Single changes to a nanobody against a PadR domain

The target was the transcription regulator PadR N-terminal domain-containing protein from Lactobacillaceae.

Target sequence: MAIQMSSELLDGCVLAVLDQEDYYGYALTQRIQATISVSESTLYPVLRRLKNNQFVTTYDQPYQGRNRRYYQITAQGRDELTRIRQDWVIFQANIDALLKER

Starting nanobody, numbered sequentially along the chain: QVQLVESGGGLVQAGGTLKLSCAASGSISKFHMMAWYRQAPGKQRELVASIRSDGYAYYADSVKGRFTISKDNAENTLYLRMNSLKPEDTAVYYCKARYTPGPDAPAYWGQGTQVTVSS

Computed backbone of the complex, before any changes:
């Protein structure tokens, strides 16, 4: 990828997915990878950071005889997502002003 | 085995208001999530709004500010209040419920109720 994805944008992508629904780790990884090109080695630190900052929490729930660990966005995580979305709007507009012709 | 039955659809002029109901045959307090989806002719079914067991509500951008999802655990009923209706809101609206989280969890669906918004 010629243009690097910032950690802040990756945080926002994960939070945006979790804003719609709780995901267990494998399903979350697949959902993100369906949209953007990132590795599992890039995503696991993102999940750890989001949990450490209390933007997500986890809980265990059985599925087909096995426990799955689900990630759930917190109220703090929703506030962070809002901030990231606002910053993205400004960032995108600034970049477009320089990159877009006319 | 839970049955979901939608009602409250109909024909309404643009700018109008409708309130959809989804009656469940059992307790809704145990569902992890309930939701309203819609399907317009020739389009795929899309999420309109959802409400989690903790009360957190999600809205699609196209309906945010106009629609309100709510539930009444005592009446085992999910609601969708639709204000400022537009012709683009015309669709069959479906109720969905799930006991467990995750995109692959099994779900219960209602039969749907038609909403038609005329200009």
């Amino acid at each position: 990828m010629a243009i690097q994805m910032s950690s802040e944008l990756l945080d926002g992508c994960v939070l945006a997915v979790l804003d719609q629904e709780d995901y267990y780790g494998y399903a979350l990884t697949q959902r993100i990878q369906a949209t953007i090109s990132v590795s599992e080695s890039t995503l696991y630190p993102v999940l750890r950071r989001l949990k450490n900052n209390q933007f997500v929490t986890t809980y265990d729930q059985p599925y087909q005889g096995r426990n799955r660990r689900y990630y759930q966005i917190t109220a703090q995580g929703r506030d962070e997502l809002t901030r990231i979305r606002q910053d993205w709007v400004i960032f995108q507009a600034n970049i477009d002003a320089l990159l877009k012709e006319r | 085995q839970v049955q979901l039955v939608e009602s409250g659809g109909g024909l309404v002029q643009a700018g109008g208001t409708l309130k959809l109901s989804c009656a469940a045959s059992g307790s809704i307090s145990k569902f992890h999530m309930m939701a309203w989806y819609r399907q317009a002719p020739g389009k795929q079914r899309e999420l309109v709004a959802s409400i989690r067991s903790d009360g957190y509500a999600y809205y699609a951008d196209s309906v945010k500010g106009r629609f309100t999802i709510s539930k009444d655990n005592a009446e085992n009923t999910l609601y969708l209040r639709m204000n400022s209706l537009k012709p683009e809101d015309t669709a069959v609206y479906y109720c969905k419920a799930r006991y467990t989280p995750g995109p692959d969890a099994p779900a219960y669906w209602g039969q749907g109720t038609q909403v038609t918004v005329s200009s």

Every structure and binding outcome described here was predicted by computation, and none was measured.

The first candidate was D104E, in the binder's CDR3. The starting design had no reliable placement on the target, so no contacts could be assigned to D104. The change yielded a binder predicted to be about equivalent to the original. The longer acidic side chain left the placement just as uncertain, and the starting design remained the baseline.

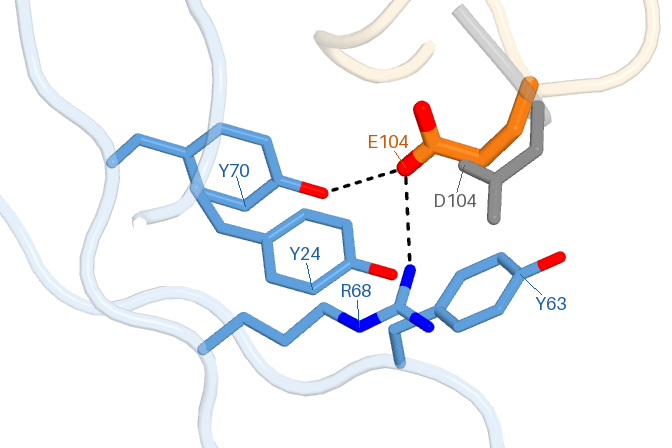
D104E near target Y24, Y63, R68 and Y70, with the old side chain in gray, the new one in orange and target residues in blue. Throughout, dashed lines are the polar contacts of just the one model drawn; the text counts only contacts that most of the models share.

Next came R98K, also in CDR3, where the arginine likewise had no assignable partner. The prediction placed it above the baseline. The binder now settled into a defined position, with K98 forming a salt bridge to E21 in a target loop. Both side chains are positive, so the smaller lysine tip may simply have fitted better beside this glutamate. R98K was carried forward.

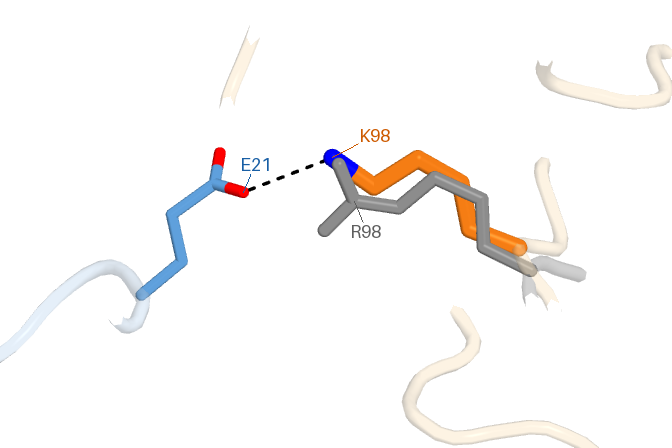
R98K beside target E21.

Y56N replaced a CDR2 tyrosine that hydrogen-bonded to the target's helical residues D19 and R78 and lay against R78. Introducing it produced little shift in predicted binding. N56 kept both interactions with R78 but lost D19. Elsewhere, binder R52 came to rest on target E21, and binder G102 gained a backbone-to-backbone hydrogen bond with target D22, which may have offset the loss. The baseline kept Y56.

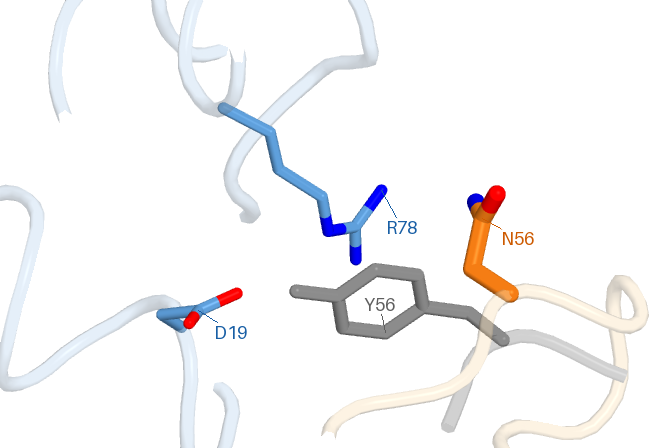
Y56N with target D19 and R78.

P101T altered a CDR3 proline that sat against Y59, Q61 and Y70 on the target's strands. I'd call it a heavy loser for predicted binding. The model could no longer place the binder with confidence. Proline offers a compact ring to aromatic neighbors and restricts its own backbone, and threonine probably could not hold the loop in the same shape. It was set aside.

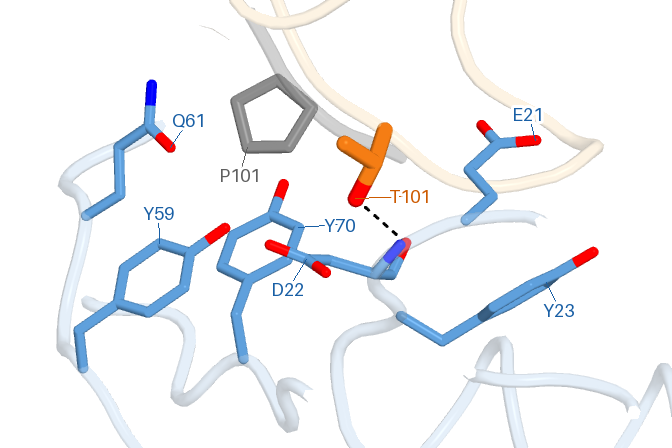
P101T near target Y59, Q61 and Y70 and the E21 to Y23 stretch.

Y56L put an aliphatic side chain in place of the tyrosine that bonded to target D19 and R78 and leaned on R78. With it, the binder was expected to bind about as tightly as the baseline. L56 still lay against R78 but made neither hydrogen bond. Binder H32 gained a bond to target D22, binder R52 traded the target's L18 backbone for contacts with Q72 and the I73 backbone, and binder D104 stopped packing on target Y24. Contact with R78, shared by tyrosine, asparagine and leucine, seemed enough at this position. Y56 stayed.

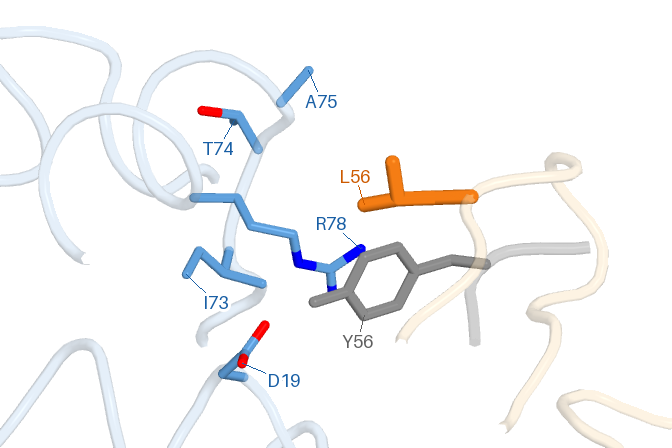
Y56L among target D19, I73, T74, A75 and R78.

R52L changed a CDR2 arginine that hydrogen-bonded to the backbone of target L18 and formed a salt bridge with D22, while sitting close to the like charge of target R78. It yielded a much looser binder in the prediction. No dependable binding position remained. Leucine can supply neither the hydrogen bond nor the charge, and these apparently mattered far more than any relief from repulsion by R78. The arginine was retained.

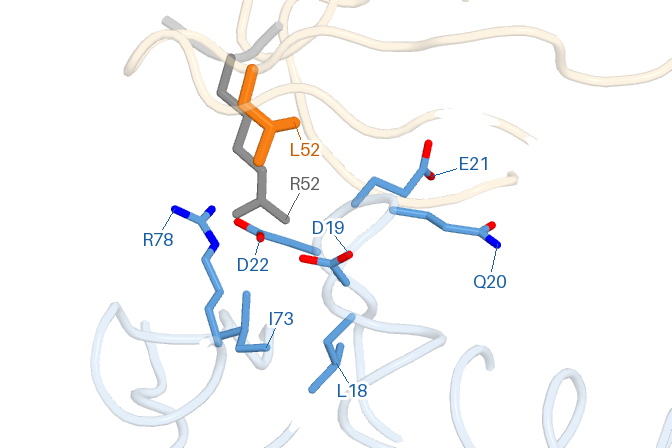
R52L with target L18 through D22, I73 and R78.

A57I enlarged a CDR2 residue that had no consistent contact with the target. Its computed binding came out above the baseline. The backbone of I57 hydrogen-bonded to target R78, and neighboring Y56 now packed on target D19 and I73. Binder R52 gained contact with target Q72 but lost its bond to the L18 backbone, and binder G102 lost a backbone bond to target E21. Since the new bond came from the main chain, the branched side chain probably helped indirectly, by steadying this part of CDR2. The baseline became R98K/A57I.

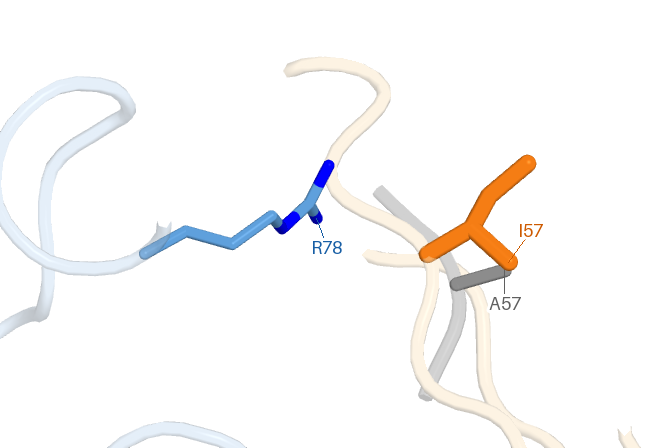
A57I beside target R78.

Y58R replaced a CDR2 tyrosine that lay across target D19 and Q20 and hydrogen-bonded to Q20. The result was a steep decline in predicted binding. R58 still touched D19 and made a salt bridge with it, but it lost Q20 and came near the positive charge of target R85. Binder G102 regained its bond to target E21, while framework L47 lost target Q20 and binder Y56 lost its packing on D19 and I73. The new salt bridge was apparently poor compensation for a flat ring that supported several contacts. Y58 was kept.

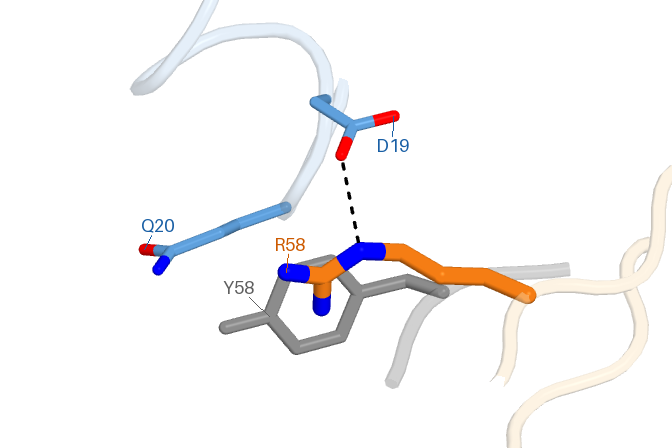
Y58R with target D19 and Q20.

H32T changed a CDR1 histidine that only grazed target D22 and Y59. I'd call this one a loser by a wide margin in the prediction. The binder's placement became uncertain, which such light contacts did not readily explain. The histidine ring may have filled space at the edge of the interface or supported the neighboring binder loops. The change was dropped.

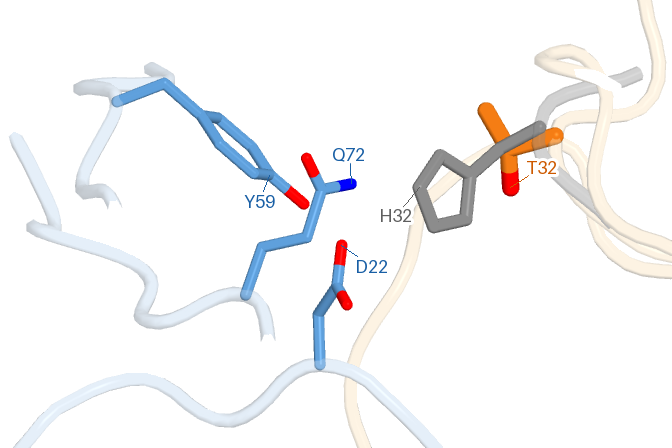
H32T near target D22, Y59 and Q72.

A105D added a negative charge at a CDR3 position with no regular partner on the target. With it, the binder was expected to bind far less tightly. The model again found no trustworthy arrangement for the complex. There was no lost alanine contact to account for this, though a second carboxylate next to binder D104 might have disturbed the loop. The baseline was unchanged.

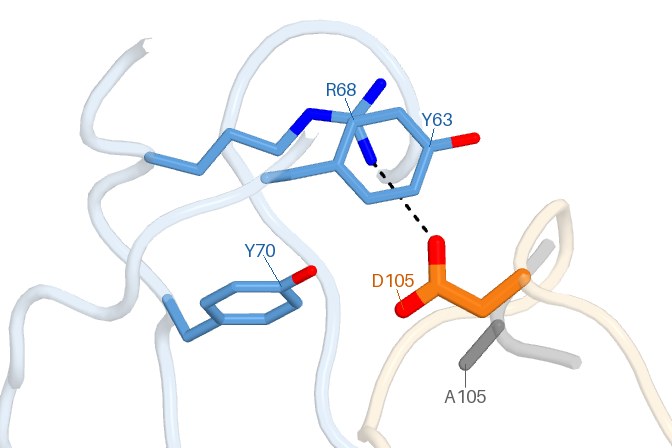
A105D near target Y63, R68 and Y70.

D54N swapped an acid for its amide in CDR2, where the aspartate just brushed Q72 on a target strand. It yielded a much tighter predicted binder. N54 hydrogen-bonded to Q72, while binder R52 left Q72, bonded to the backbones of target L18 and D19, and lay against E21. Asparagine can donate as well as accept hydrogen bonds, which suits a glutamine partner. Removing a negative charge near the acidic target loop may also have helped, and may have freed R52 to engage it. The baseline became R98K/A57I/D54N.

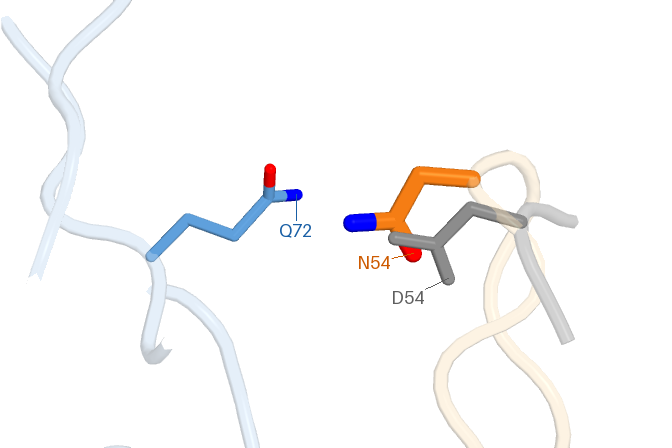
D54N beside target Q72.

P103A removed the ring of a CDR3 proline that rested on target Y23 and A27. The prediction put it below the baseline. Those contacts disappeared, and the backbones of A103 and G102 bonded to target E21 instead. G102 lost its backbone pairing with target D22, and binder D104 lost both its hydrogen bond and its packing with target Y24. The proline likely served both as a nonpolar contact and as a brace aligning its neighbors. It was kept.

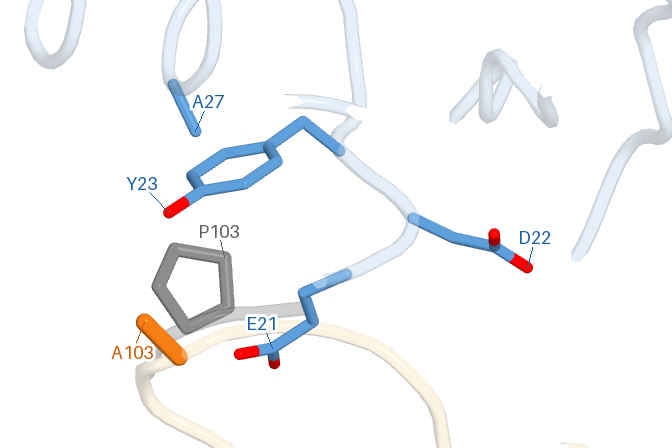
P103A with target E21, D22, Y23 and A27.

Y58P put proline in place of the tyrosine that covered target D19 and Q20 and bonded to Q20. Introducing it brought a large drop in predicted binding. P58 made only glancing contact with target R78, and binder L47 again lost Q20. New contacts from binder R52, N54 and G102, to the target's Q20 backbone, Q72 and E21 respectively, did not make up for it. Arginine and proline had both given up Q20, which suggested that the tyrosine's hold there was important. The baseline stood.

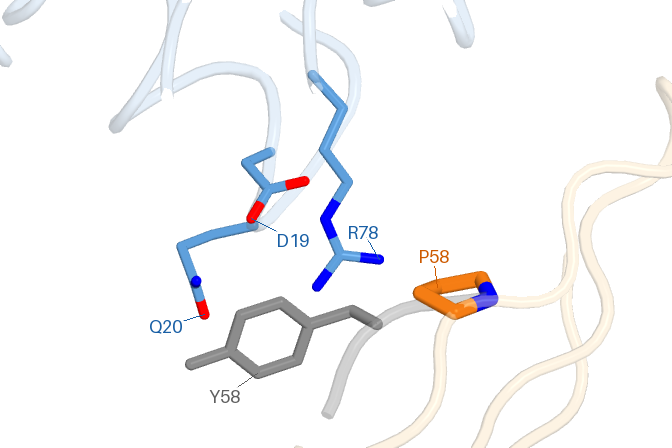
Y58P near target D19, Q20 and R78.

T100G removed a CDR3 side chain that was in marginal contact with target Q61. I'd call it roughly neutral for predicted binding. G100 had no lasting contact, and binder D104 no longer packed on target Y24, at little apparent cost. The threonine seemed to contribute little, but with no clear gain the change was not adopted.

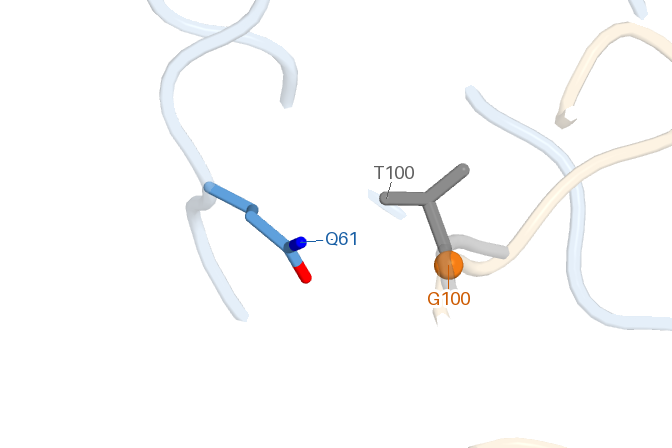
T100G near target Q61.

P101W placed a large aromatic residue where the proline met target Y59, Q61 and Y70. With it, the binder was expected to bind much less tightly. The complex lost its well-defined arrangement. Tryptophan was probably too bulky for the site and, like threonine, lacked the proline's backbone constraint. It was not carried forward.

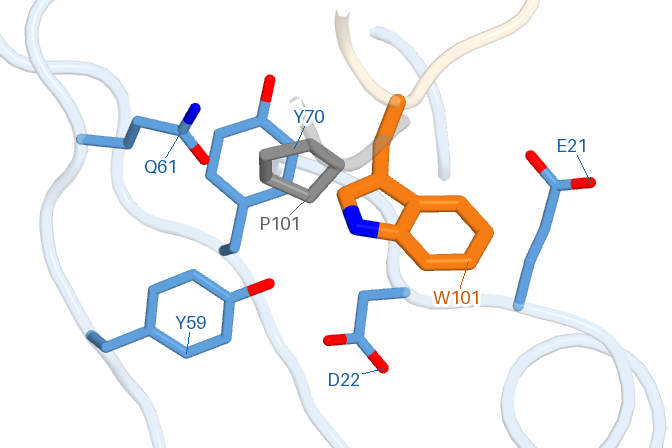
P101W with target E21, D22, Y59, Q61 and Y70.

P101V offered the same three target residues a nonpolar side chain close to proline in size. It yielded a far weaker binder in the model. V101 still packed on Y59, Q61 and Y70, but binder G102 lost its backbone bond with target D22, and binder R52 lost contact with E21. Filling the site was therefore not enough. All three replacements fitted the idea that proline set the shape of the loop, and P101 stayed.

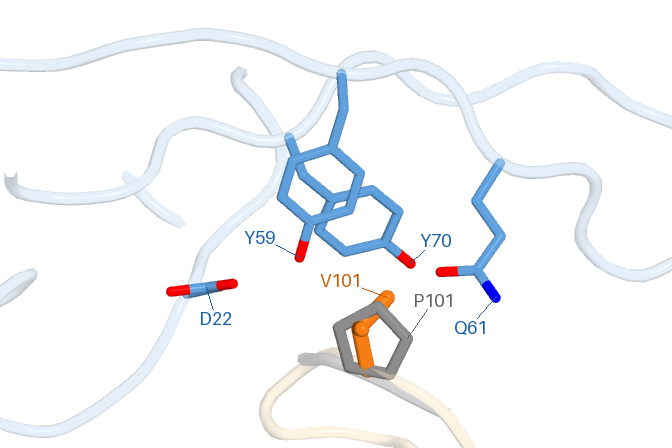
P101V with target D22, Y59, Q61 and Y70.

Y99E replaced a CDR3 tyrosine that made no persistent contact with the target. Its computed binding was about level with the baseline. E99 found no partner either, and the other contacts were unchanged. This side chain probably lay clear of the interface, which would explain its tolerance of a new size and charge. The baseline kept Y99.

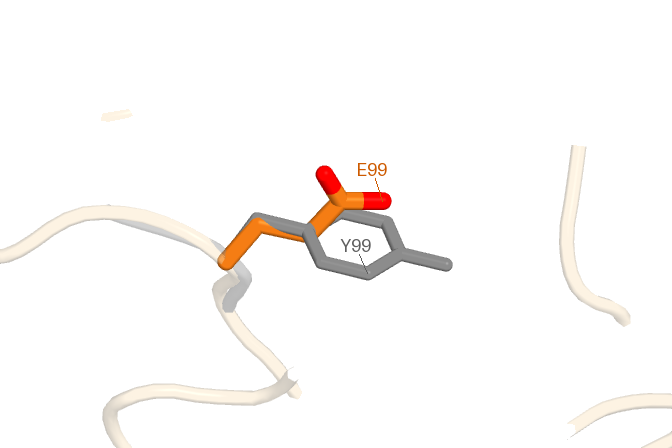
Y99E, with no target residue close enough to be drawn.

G102A added a methyl group to the CDR3 glycine whose backbone paired with that of target D22. What followed was a decline in predicted binding. A102 touched target Y24, but the bond with D22 was gone, as was the packing of binder D104 on Y24. Between two prolines, glycine probably allowed a turn or a close approach that alanine hindered. The glycine was retained.

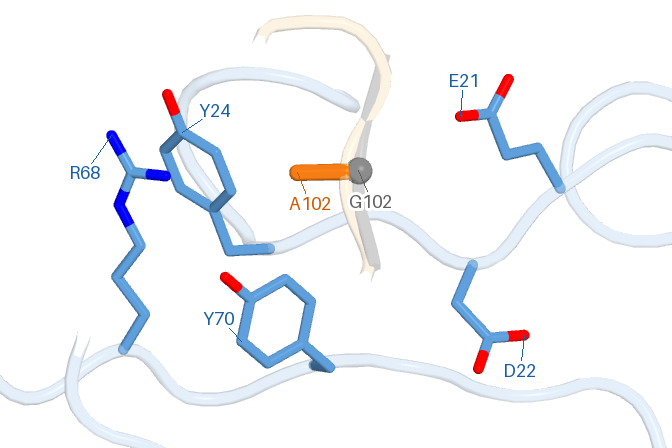
G102A among target E21, D22, Y24, R68 and Y70.

D104R reversed the charge of a CDR3 aspartate that hydrogen-bonded to and packed on target Y24 and formed a salt bridge with target R68. I'd call it a loser for predicted binding. R104 held no steady contact, and binder P103 came off target A27. A positive side chain could not pair with R68 and was probably repelled by it. The earlier D104E had kept the charge, but that comparison lacked a reliable complex and said little about glutamate here. D104 stayed.

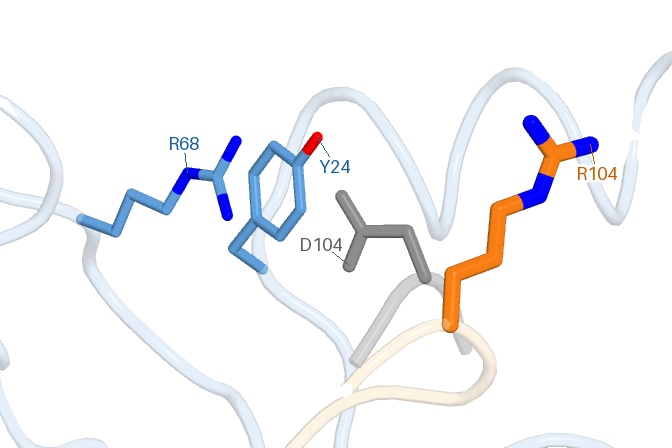
D104R with target Y24 and R68.

The best design overall was R98K/A57I/D54N, which had a confidently modelled interface and was predicted to bind far better than the starting nanobody.

Final sequence: QVQLVESGGGLVQAGGTLKLSCAASGSISKFHMMAWYRQAPGKQRELVASIRSNGYIYYADSVKGRFTISKDNAENTLYLRMNSLKPEDTAVYYCKAKYTPGPDAPAYWGQGTQVTVSS

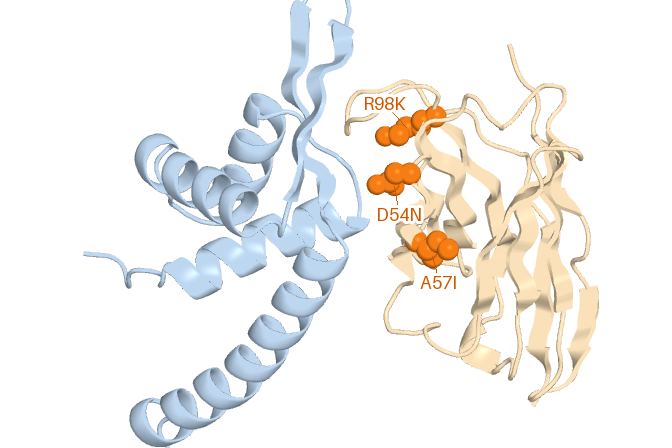
The whole final complex, with the target in pale blue, the binder in pale orange and the side chains that differ from the start as orange spheres.

The predictions favored a binder that met the target's L18 to Y24 stretch with positive charges and hydrogen bonds. Binder K98 paired with target E21, R52 paired with D22 and bonded to the L18 and D19 backbones, and H32 also bonded to D22 in the final model. In CDR2, the preferred residues were a neutral amide at 54 facing target Q72, isoleucine at 57 with its backbone bonded to target R78, and tyrosine at 58 over target D19 and Q20, with framework L47 alongside. In CDR3, the models favored keeping P101, G102 and P103 together, with the prolines against the target's Y59, Q61 and Y70 and its Y23 and A27, and the glycine paired with the D22 backbone. An aspartate at 104 suited target Y24 and R68.

Binder positions 56, 99 and 100 tolerated the replacements tried, although every residue at 56 kept contact with target R78. The predictions argued against losing R52, H32 or the Y58 ring, altering the proline-glycine-proline turn, or placing an acid at 54 or 105 or a positive charge at 104. They favored small changes that preserved loop shape and the existing contacts, and a new salt bridge or packing contact did not pay when it displaced them.